The target is an NAD(P)-binding domain-containing protein.

Target sequence: MKKDDIIASVIFVFYVLHDRHHVTVLVRTPEKIQINNENLTIIQGNVLNKDDIVRAMHGIDVVISALNTDGTTTLSESMPLIIEAMENEGIQRIITIGTAGILQSRTTPNSLRYQSSESKRKSTRAAKEHPKVYDMLKQSTLEWTIVCPTYLPDGESLGKYRVDRNFLPEGGVEISVPDTAEFTFNQIKSSDYIKSRVGIAY

Starting minibinder sequence: NNNEEFKRLLILLSQMLIKVMAIMEAVDGDPSEAKKGFIKYFKDFKKNGNLSPEQLELMEEYKEYALSELDQ

Co-folded model of the target and the binder:
Amino acid sequence: MKKDDIIASVIFVFYVLHDRHHVTVLVRTPEKIQINNENLTIIQGNVLNKDDIVRAMHGIDVVISALNTDGTTTLSESMPLIIEAMENEGIQRIITIGTAGILQSRTTPNSLRYQSSESKRKSTRAAKEHPKVYDMLKQSTLEWTIVCPTYLPDGESLGKYRVDRNFLPEGGVEISVPDTAEFTFNQIKSSDYIKSRVGIAY
Amino acid sequence: NNNEEFKRLLILLSQMLIKVMAIMEAVDGDPSEAKKGFIKYFKDFKKNGNLSPEQLELMEEYKEYALSELDQ
């Protein structure tokens, strides 16, 4: 529980500031972090604590979240708190990383990919948590974008990949971590995919 | 100049986070297996990355933090 939350959810829940890209991170044990940068603010707290999230939100322009879903329900439990804090603080922009499983199915109308024959992984915790986050963001007032990579093998950036609104690009089977990260950060100032899931693949 | 370097740093940190997420999902949340996978990934990341000395130092500190959290 605590270990899983710290690795995925705590380091990068709340980062990016206007113009300077100042980063605020919410971590449970800040004394273990030896990273020092004038553009980095480290706040002690828990992503499952409303007051801690509110403190981390001061002065934030954009939220980027890549919380993991394995072994816990932290993703589905923290997202309502994040959304509420953002709406109360007047922070509109959120970019999250999901999975191809929450993209629209090409074979089963009105279904998500994880519910169709397109999905090879039928019943993982990720398959259950990511749809909940999509539903919560869809119901919110936020300017959300969910970046949905497919399989993420180790590899270098190719610098070129396909992007599809709400669908996985046809025939897409993989994309690299570096290209996913670059696309995610390009969304900070882009309005192209607001209120959209975005499939990315080679 | 400083803005572009900081943006590059954020992208590098995001790559680490995305990789941790992918590893944790692949090993179904097993911290011991996630630690092994991350160590292997980080070795390749260092070899293949075009990292400045400052970027490398920060990534090493991130690695040590991430590993220490898996040990709790």

All structures and effects on binding described here are computed, with none measured in an experiment.

What happens on mutating the binder's glutamate 61 to glutamine, in helix 3? The predicted effect is positive, and the variant becomes the working design. Glu61 lies against the target's Gln34 and hydrogen-bonds to the backbone of its Ile35. Gln61 keeps both contacts and adds a hydrogen bond to the Gln34 backbone. An amide can donate as well as accept hydrogen bonds, which probably suits this stretch of target loop.

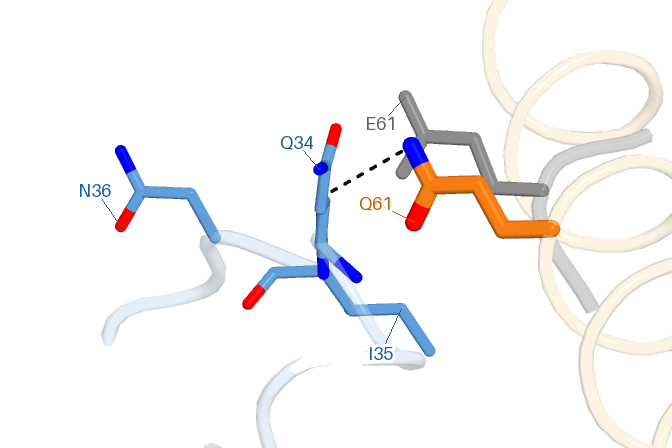
Glutamate 61 (gray) to glutamine (orange), with the target's Gln34, Ile35 and Asn36 in blue. Dashes in these pictures mark polar contacts in a single prediction; some don't hold up in repeat predictions, and the text doesn't count them.

How does the design fare with aspartate 44 to tryptophan, in helix 2? It ranks higher, so this mutation is carried forward. Asp44 holds a negative charge close to the target's Asp154, whereas Trp44 rests against the target's Asp154, Gly155 and Glu156. The gain may come from relieving repulsion, from laying a broad ring over the loop, or from both.

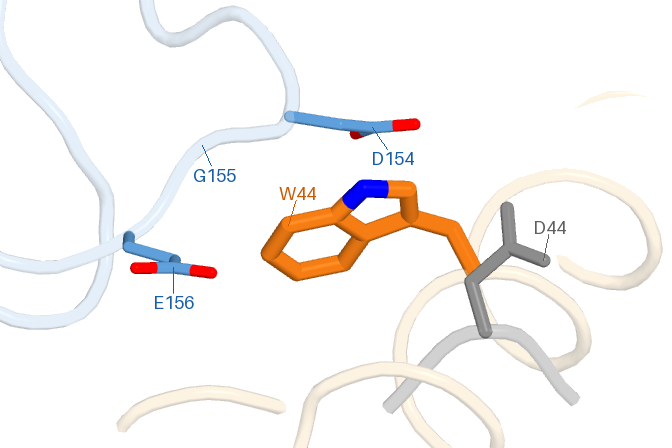
Aspartate 44 to tryptophan, beside the target's Asp154, Gly155 and Glu156.

What does leucine 17 to glutamine do in helix 1? It is expected to enhance affinity and joins the working design. Leu17 touches the target's Phe12 and Ala66. Gln17 stays against Ala66 and hydrogen-bonds to its backbone, while elsewhere the binder's Gln72 gains a hydrogen bond to the target's Arg28. A polar side chain can apparently pay its way among nonpolar neighbors when it finds a backbone partner.

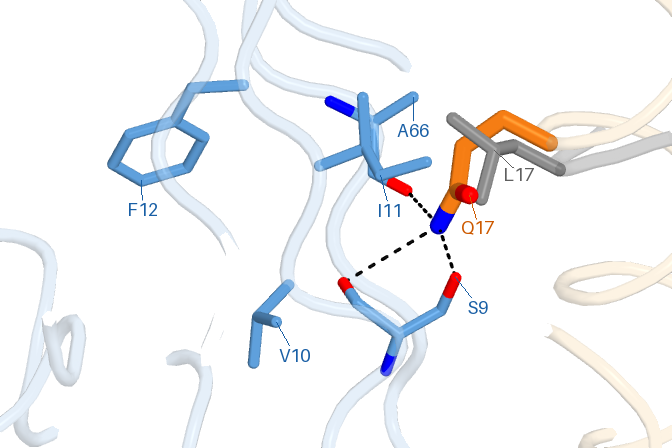
Leucine 17 to glutamine, with target residues including Val10, Phe12 and Ala66.

Further along helix 1, what about glutamate 25 to proline? This variant comes out far behind in the prediction and is dropped. Glu25 hydrogen-bonds to the target's Thr69 and His130 and touches its Ala126, but Pro25 retains only the Ala126 contact. The binder's Lys19 also loses its hydrogen bond to the backbone of the target's Leu152, and new contacts from the binder's Met21 to the target's Ala66 and Leu67 do not compensate. Proline has neither a polar tip nor a backbone NH, so it likely disturbs the helix as well as removing interface bonds.

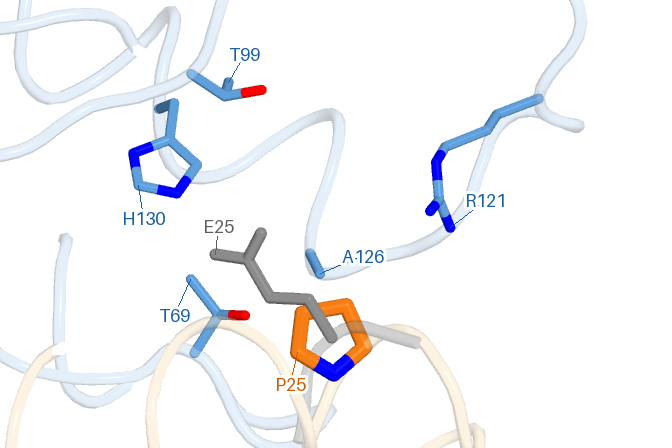
Glutamate 25 to proline, near the target's Thr69, Ala126 and His130.

What follows from asparagine 3 to aspartate, at the start of helix 1? Predicted affinity is about the same, and the working design keeps Asn3. The asparagine hydrogen-bonds to the backbone of the target's Asp19 and leans on its Arg20, while Asp3 only grazes Arg20. That hydrogen bond seems to count for little, perhaps because water readily replaces it at the end of a helix.

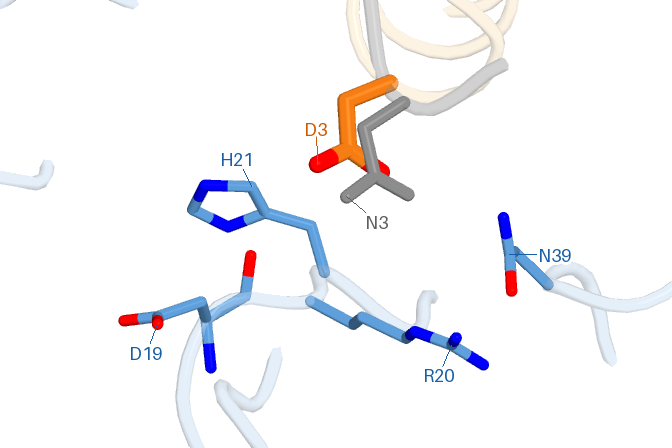
Asparagine 3 to aspartate, with the target's Asp19, Arg20, His21 and Asn39.

How does isoleucine 11 to threonine, also in helix 1, compare? It ranks level with the working design and is not retained. Ile11 contacts the target's Glu182 and Phe185, and the smaller, more polar Thr11 just brushes Phe185. The bond from the binder's Gln72 to the target's Arg28 disappears too. The contacts do not explain why these losses cost so little.

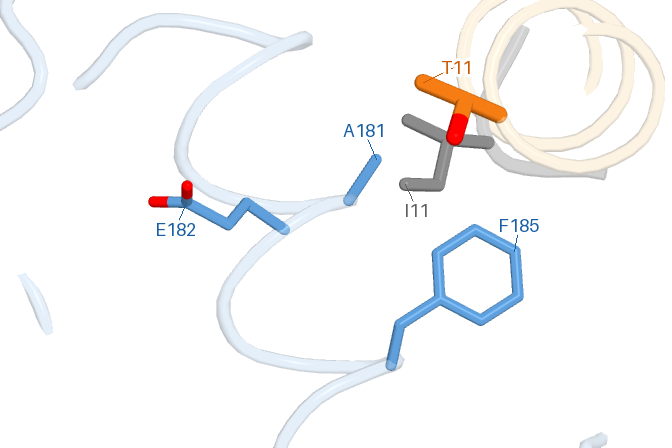
Isoleucine 11 to threonine, beside the target's Ala181, Glu182 and Phe185.

In helix 3, what is the effect of leucine 70 to phenylalanine? The prediction hardly moves, so Leu70 stays. Leucine makes no lasting contact with the target, and the larger ring only skims the target's Ala8. This position probably lies too far from the surface for the extra bulk to matter.

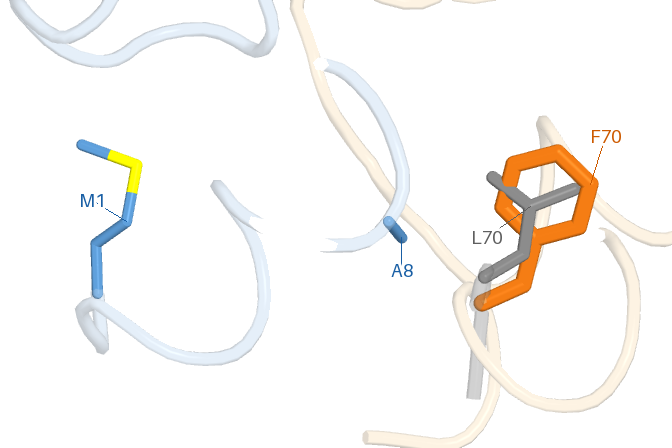
Leucine 70 to phenylalanine, with the target's Met1 and Ala8.

Where does tyrosine 41 to glutamate, in helix 2, leave the design? Its rank is essentially unchanged, and the mutation is set aside. Tyr41 rests against the target's Asp154, whereas Glu41 brings a like charge near that residue. The repulsion one might expect does not show, possibly because solvent screens the flexible side chain. This also cautions against attributing the gain at binder position 44 to charge alone.

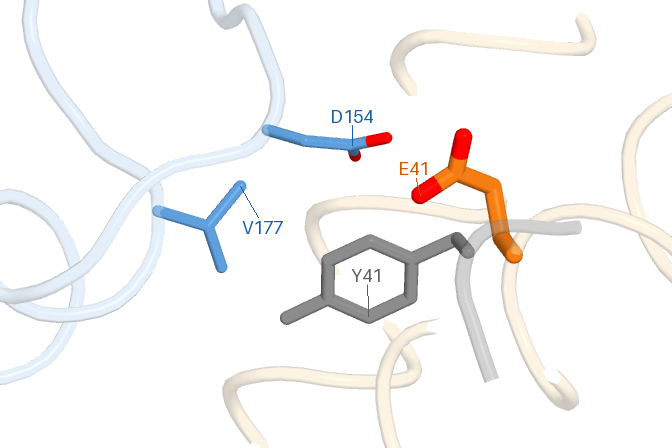
Tyrosine 41 to glutamate, near the target's Asp154 and Val177.

Back in helix 1, what comes of glutamate 25 to aspartate? The predicted effect is neutral, and Glu25 remains. Although shorter, Asp25 still hydrogen-bonds to the target's Thr69 and His130. It gives up close packing with those residues and the target's Ala126, while the binder's Met21 picks up the target's Ala66 and Leu67. Set beside proline, this suggests that polar bonding or an intact helix matters more here than side-chain length.

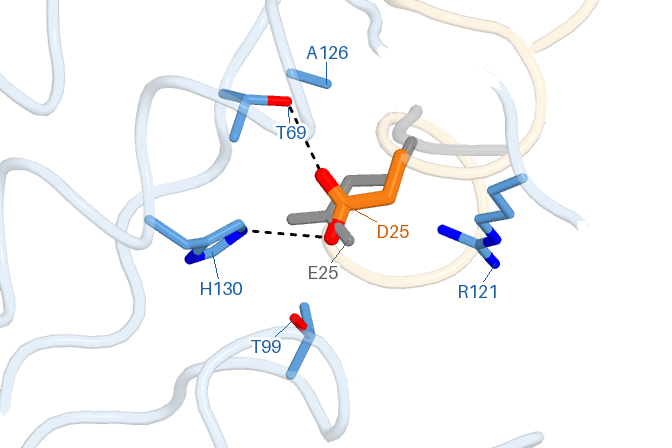
Glutamate 25 to aspartate, with target residues including Thr69, Ala126 and His130.

How does the prediction respond to leucine 58 to methionine, in helix 3? The two designs come out even, and leucine is kept. Either side chain lies against the target's Ile35, as suits two hydrophobic residues of similar size. Elsewhere, the binder's Asn2 gains a hydrogen bond to the target's Glu38 and the binder's Phe6 meets the target's His21, while the binder's Gln72 lets go of the target's Arg28.

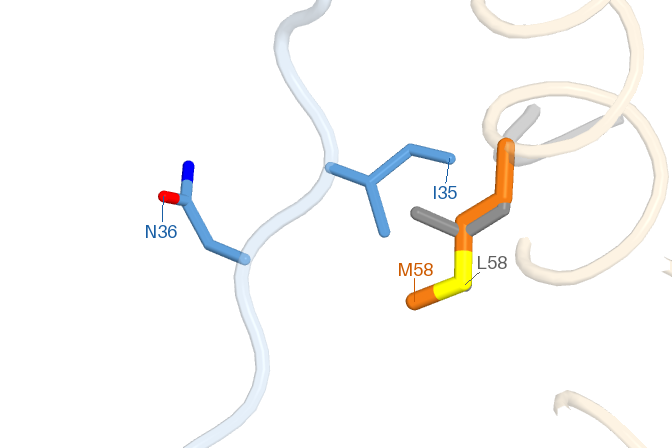
Leucine 58 to methionine, beside the target's Ile35 and Asn36.

What if the mutation is asparagine 3 to histidine, in helix 1? No real change in affinity is predicted, and the working design stands. His3 gives up the asparagine's contacts with the target's Asp19 and Arg20 and finds no stable partner. Together with the aspartate round, this suggests that the interface depends little on binder position 3.

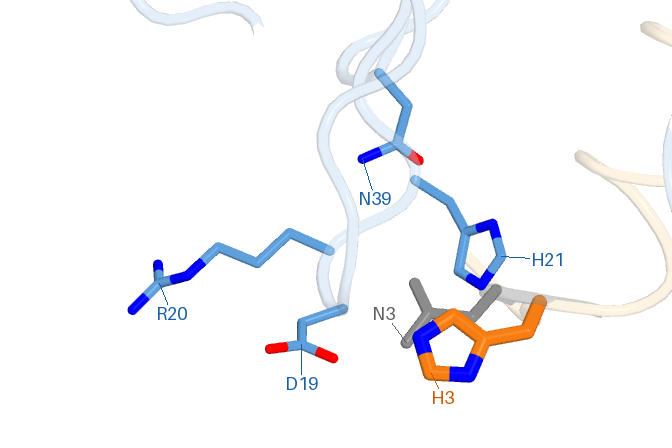
Asparagine 3 to histidine, with the target's Asp19, Arg20, His21 and Asn39.

In the loop after helix 1, how does glycine 29 to valine fare? It ranks far lower and is discarded. Gly29 makes only glancing contact with the target's Asp70 and Gly71. With valine, the binder cannot be placed reliably on the target, so there are no new contacts to interpret. Glycine may allow a backbone turn or a close approach that a branched side chain prevents.

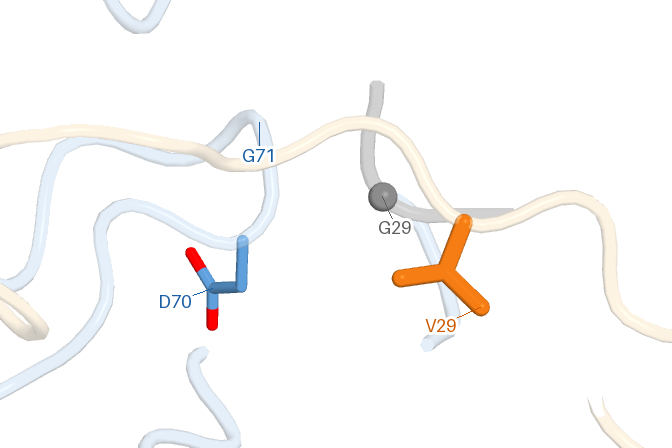
Glycine 29 to valine, overlaid on the earlier design's pose beside the target's Asp70 and Gly71.

What does glutamate 25 to glutamine bring to helix 1? Predicted affinity holds steady, and the mutation is not adopted. Gln25 loses the bond to the target's Thr69 but still bonds to its His130 and touches its Ala126, adding a backbone hydrogen bond with its Arg121. The binder's Ser14 and Val20 also gain contacts with the target's Tyr15 and Ile11, respectively. A negative charge thus appears unnecessary at position 25, where all three tolerated residues share a backbone NH and a bond to His130.

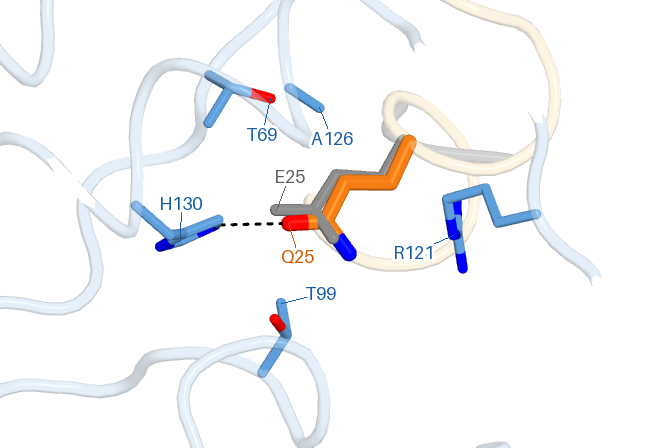
Glutamate 25 to glutamine, near the target's Thr69, Arg121, Ala126 and His130.

And aspartate 28 to asparagine, in the loop that follows? The variant ranks about the same, leaving Asp28 in place. Both residues touch the target's Thr124, but only aspartate forms a salt bridge with its Arg125. Meanwhile, the binder's Phe6 trades the target's Leu40 for its His21. The salt bridge seems to add little, as is common when water competes for the charges.

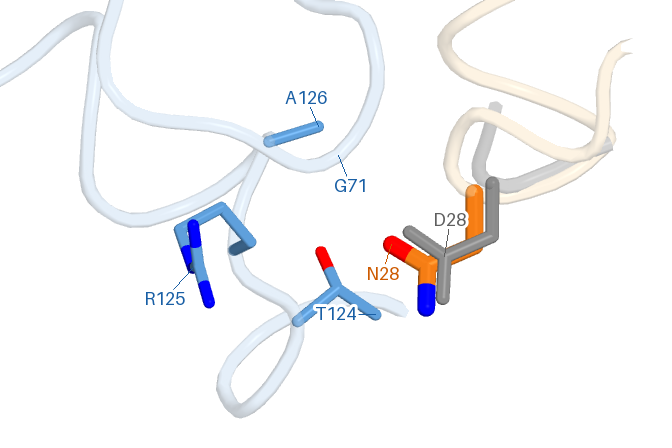
Aspartate 28 to asparagine, with the target's Gly71, Thr124, Arg125 and Ala126.

What is the result of asparagine 48 to lysine, in helix 2? It is neutral in the prediction and is not carried forward. Old and new side chains alike scarcely reach the target's Glu156. Lysine offers an opposite charge, but no salt bridge forms, so mere proximity appears insufficient.

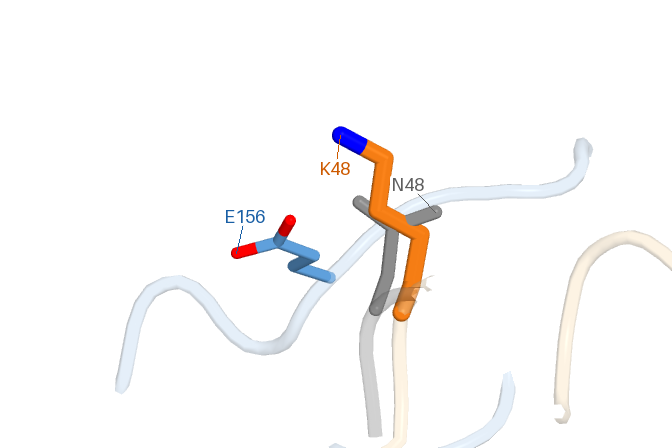
Asparagine 48 to lysine, beside the target's Glu156.

How does leucine 58 to arginine, in helix 3, turn out? It comes out neither ahead nor behind in the prediction, so Leu58 stays. Arg58 lies against the target's Ile35 just as leucine does. Since methionine also serves, the position probably needs only a stretch of nonpolar side chain, which arginine's long stem can supply.

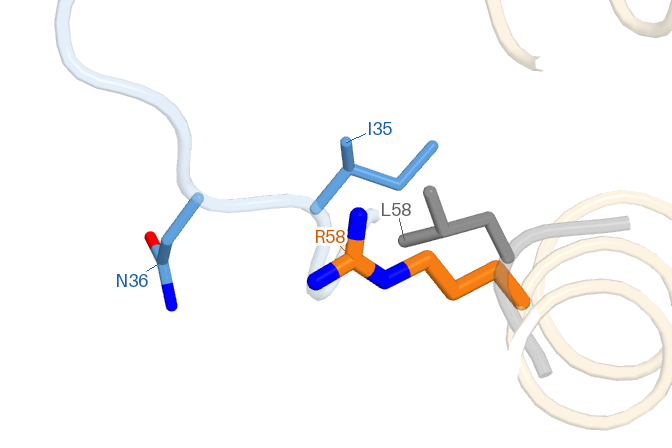
Leucine 58 to arginine, with the target's Ile35 and Asn36.

Midway along helix 1, what happens with serine 14 to isoleucine? Predicted affinity increases greatly, and this becomes the working design. Ser14 hardly reaches the target's Ala181, whereas Ile14 nestles against the target's Ile64, Ala181 and Thr184. The larger hydrophobic side chain likely fills a space between a target strand and helix that serine leaves empty.

Other contacts shift as well. The binder's Asn2 and Asn3 gain hydrogen bonds to the target's Asn39 and His21, respectively. The binder's Phe6 loses touch with the target's Asn37 and Leu40, and the binder's Gln72 with the target's Arg28.

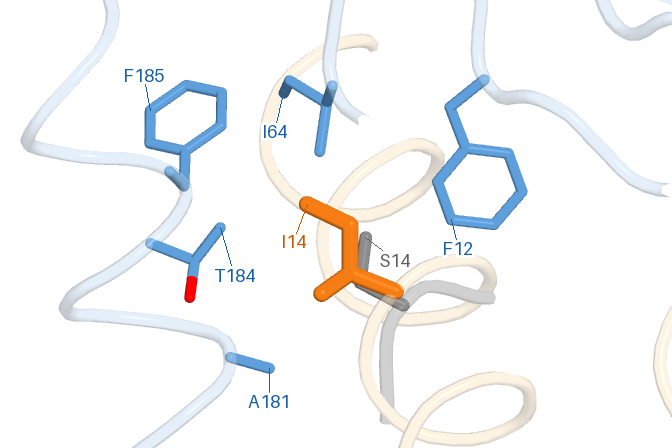
Serine 14 to isoleucine, among the target's Phe12, Ile64, Ala181, Thr184 and Phe185.

One helical turn away, what does leucine 10 to valine do? It ranks alongside the working design, which keeps Leu10. Both side chains contact the target's Phe14, Val23 and Phe185, so this patch seems to accept a smaller hydrophobic residue. The previous round's shifts at the binder's Asn2, Asn3 and Phe6 reverse, and its Ile14 gains contact with the target's Phe185. Because the rank holds without the two asparagine bonds, packing by Ile14 is the likelier source of that round's gain.

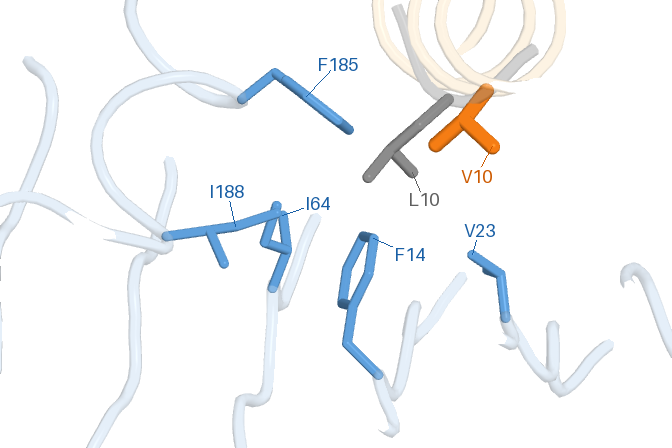
Leucine 10 to valine, with target residues including Phe14, Val23 and Phe185.

The best design overall ranks far higher than the start and has a confidently predicted interface. It combines glutamate 61 to glutamine, aspartate 44 to tryptophan, leucine 17 to glutamine and serine 14 to isoleucine.

Final sequence: NNNEEFKRLLILLIQMQIKVMAIMEAVDGDPSEAKKGFIKYFKWFKKNGNLSPEQLELMEQYKEYALSELDQ

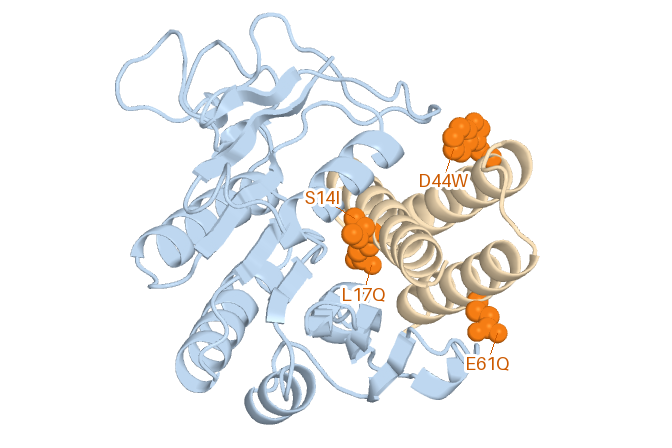
The whole final complex, with the target in pale blue, the binder in pale orange and the side chains that differ from the start as orange spheres.

Against this target, the predictions favor a binder whose first helix presents a largely hydrophobic face. That means isoleucine at position 14 against the target's Ile64, Ala181 and Thr184, and leucine or valine at 10. The binder's Phe6, Ile18 and Met21 extend this face, and its Lys19 forms a salt bridge with the target's Asp154, although none of these four is varied here.

Polar residues are favored where they have a definite partner: glutamines at binder positions 17 and 61 for the target's loop backbone, and glutamate, aspartate or glutamine at 25 for the target's His130. On the other helices, tryptophan is preferred to aspartate at 44, while leucine, methionine or arginine at 58 can cover the target's Ile35. The mutations tried at binder positions 3, 11, 28, 41, 48 and 70 make little predicted difference. The changes to avoid, by these predictions, are proline at position 25 and valine in place of the binder's loop glycine at 29.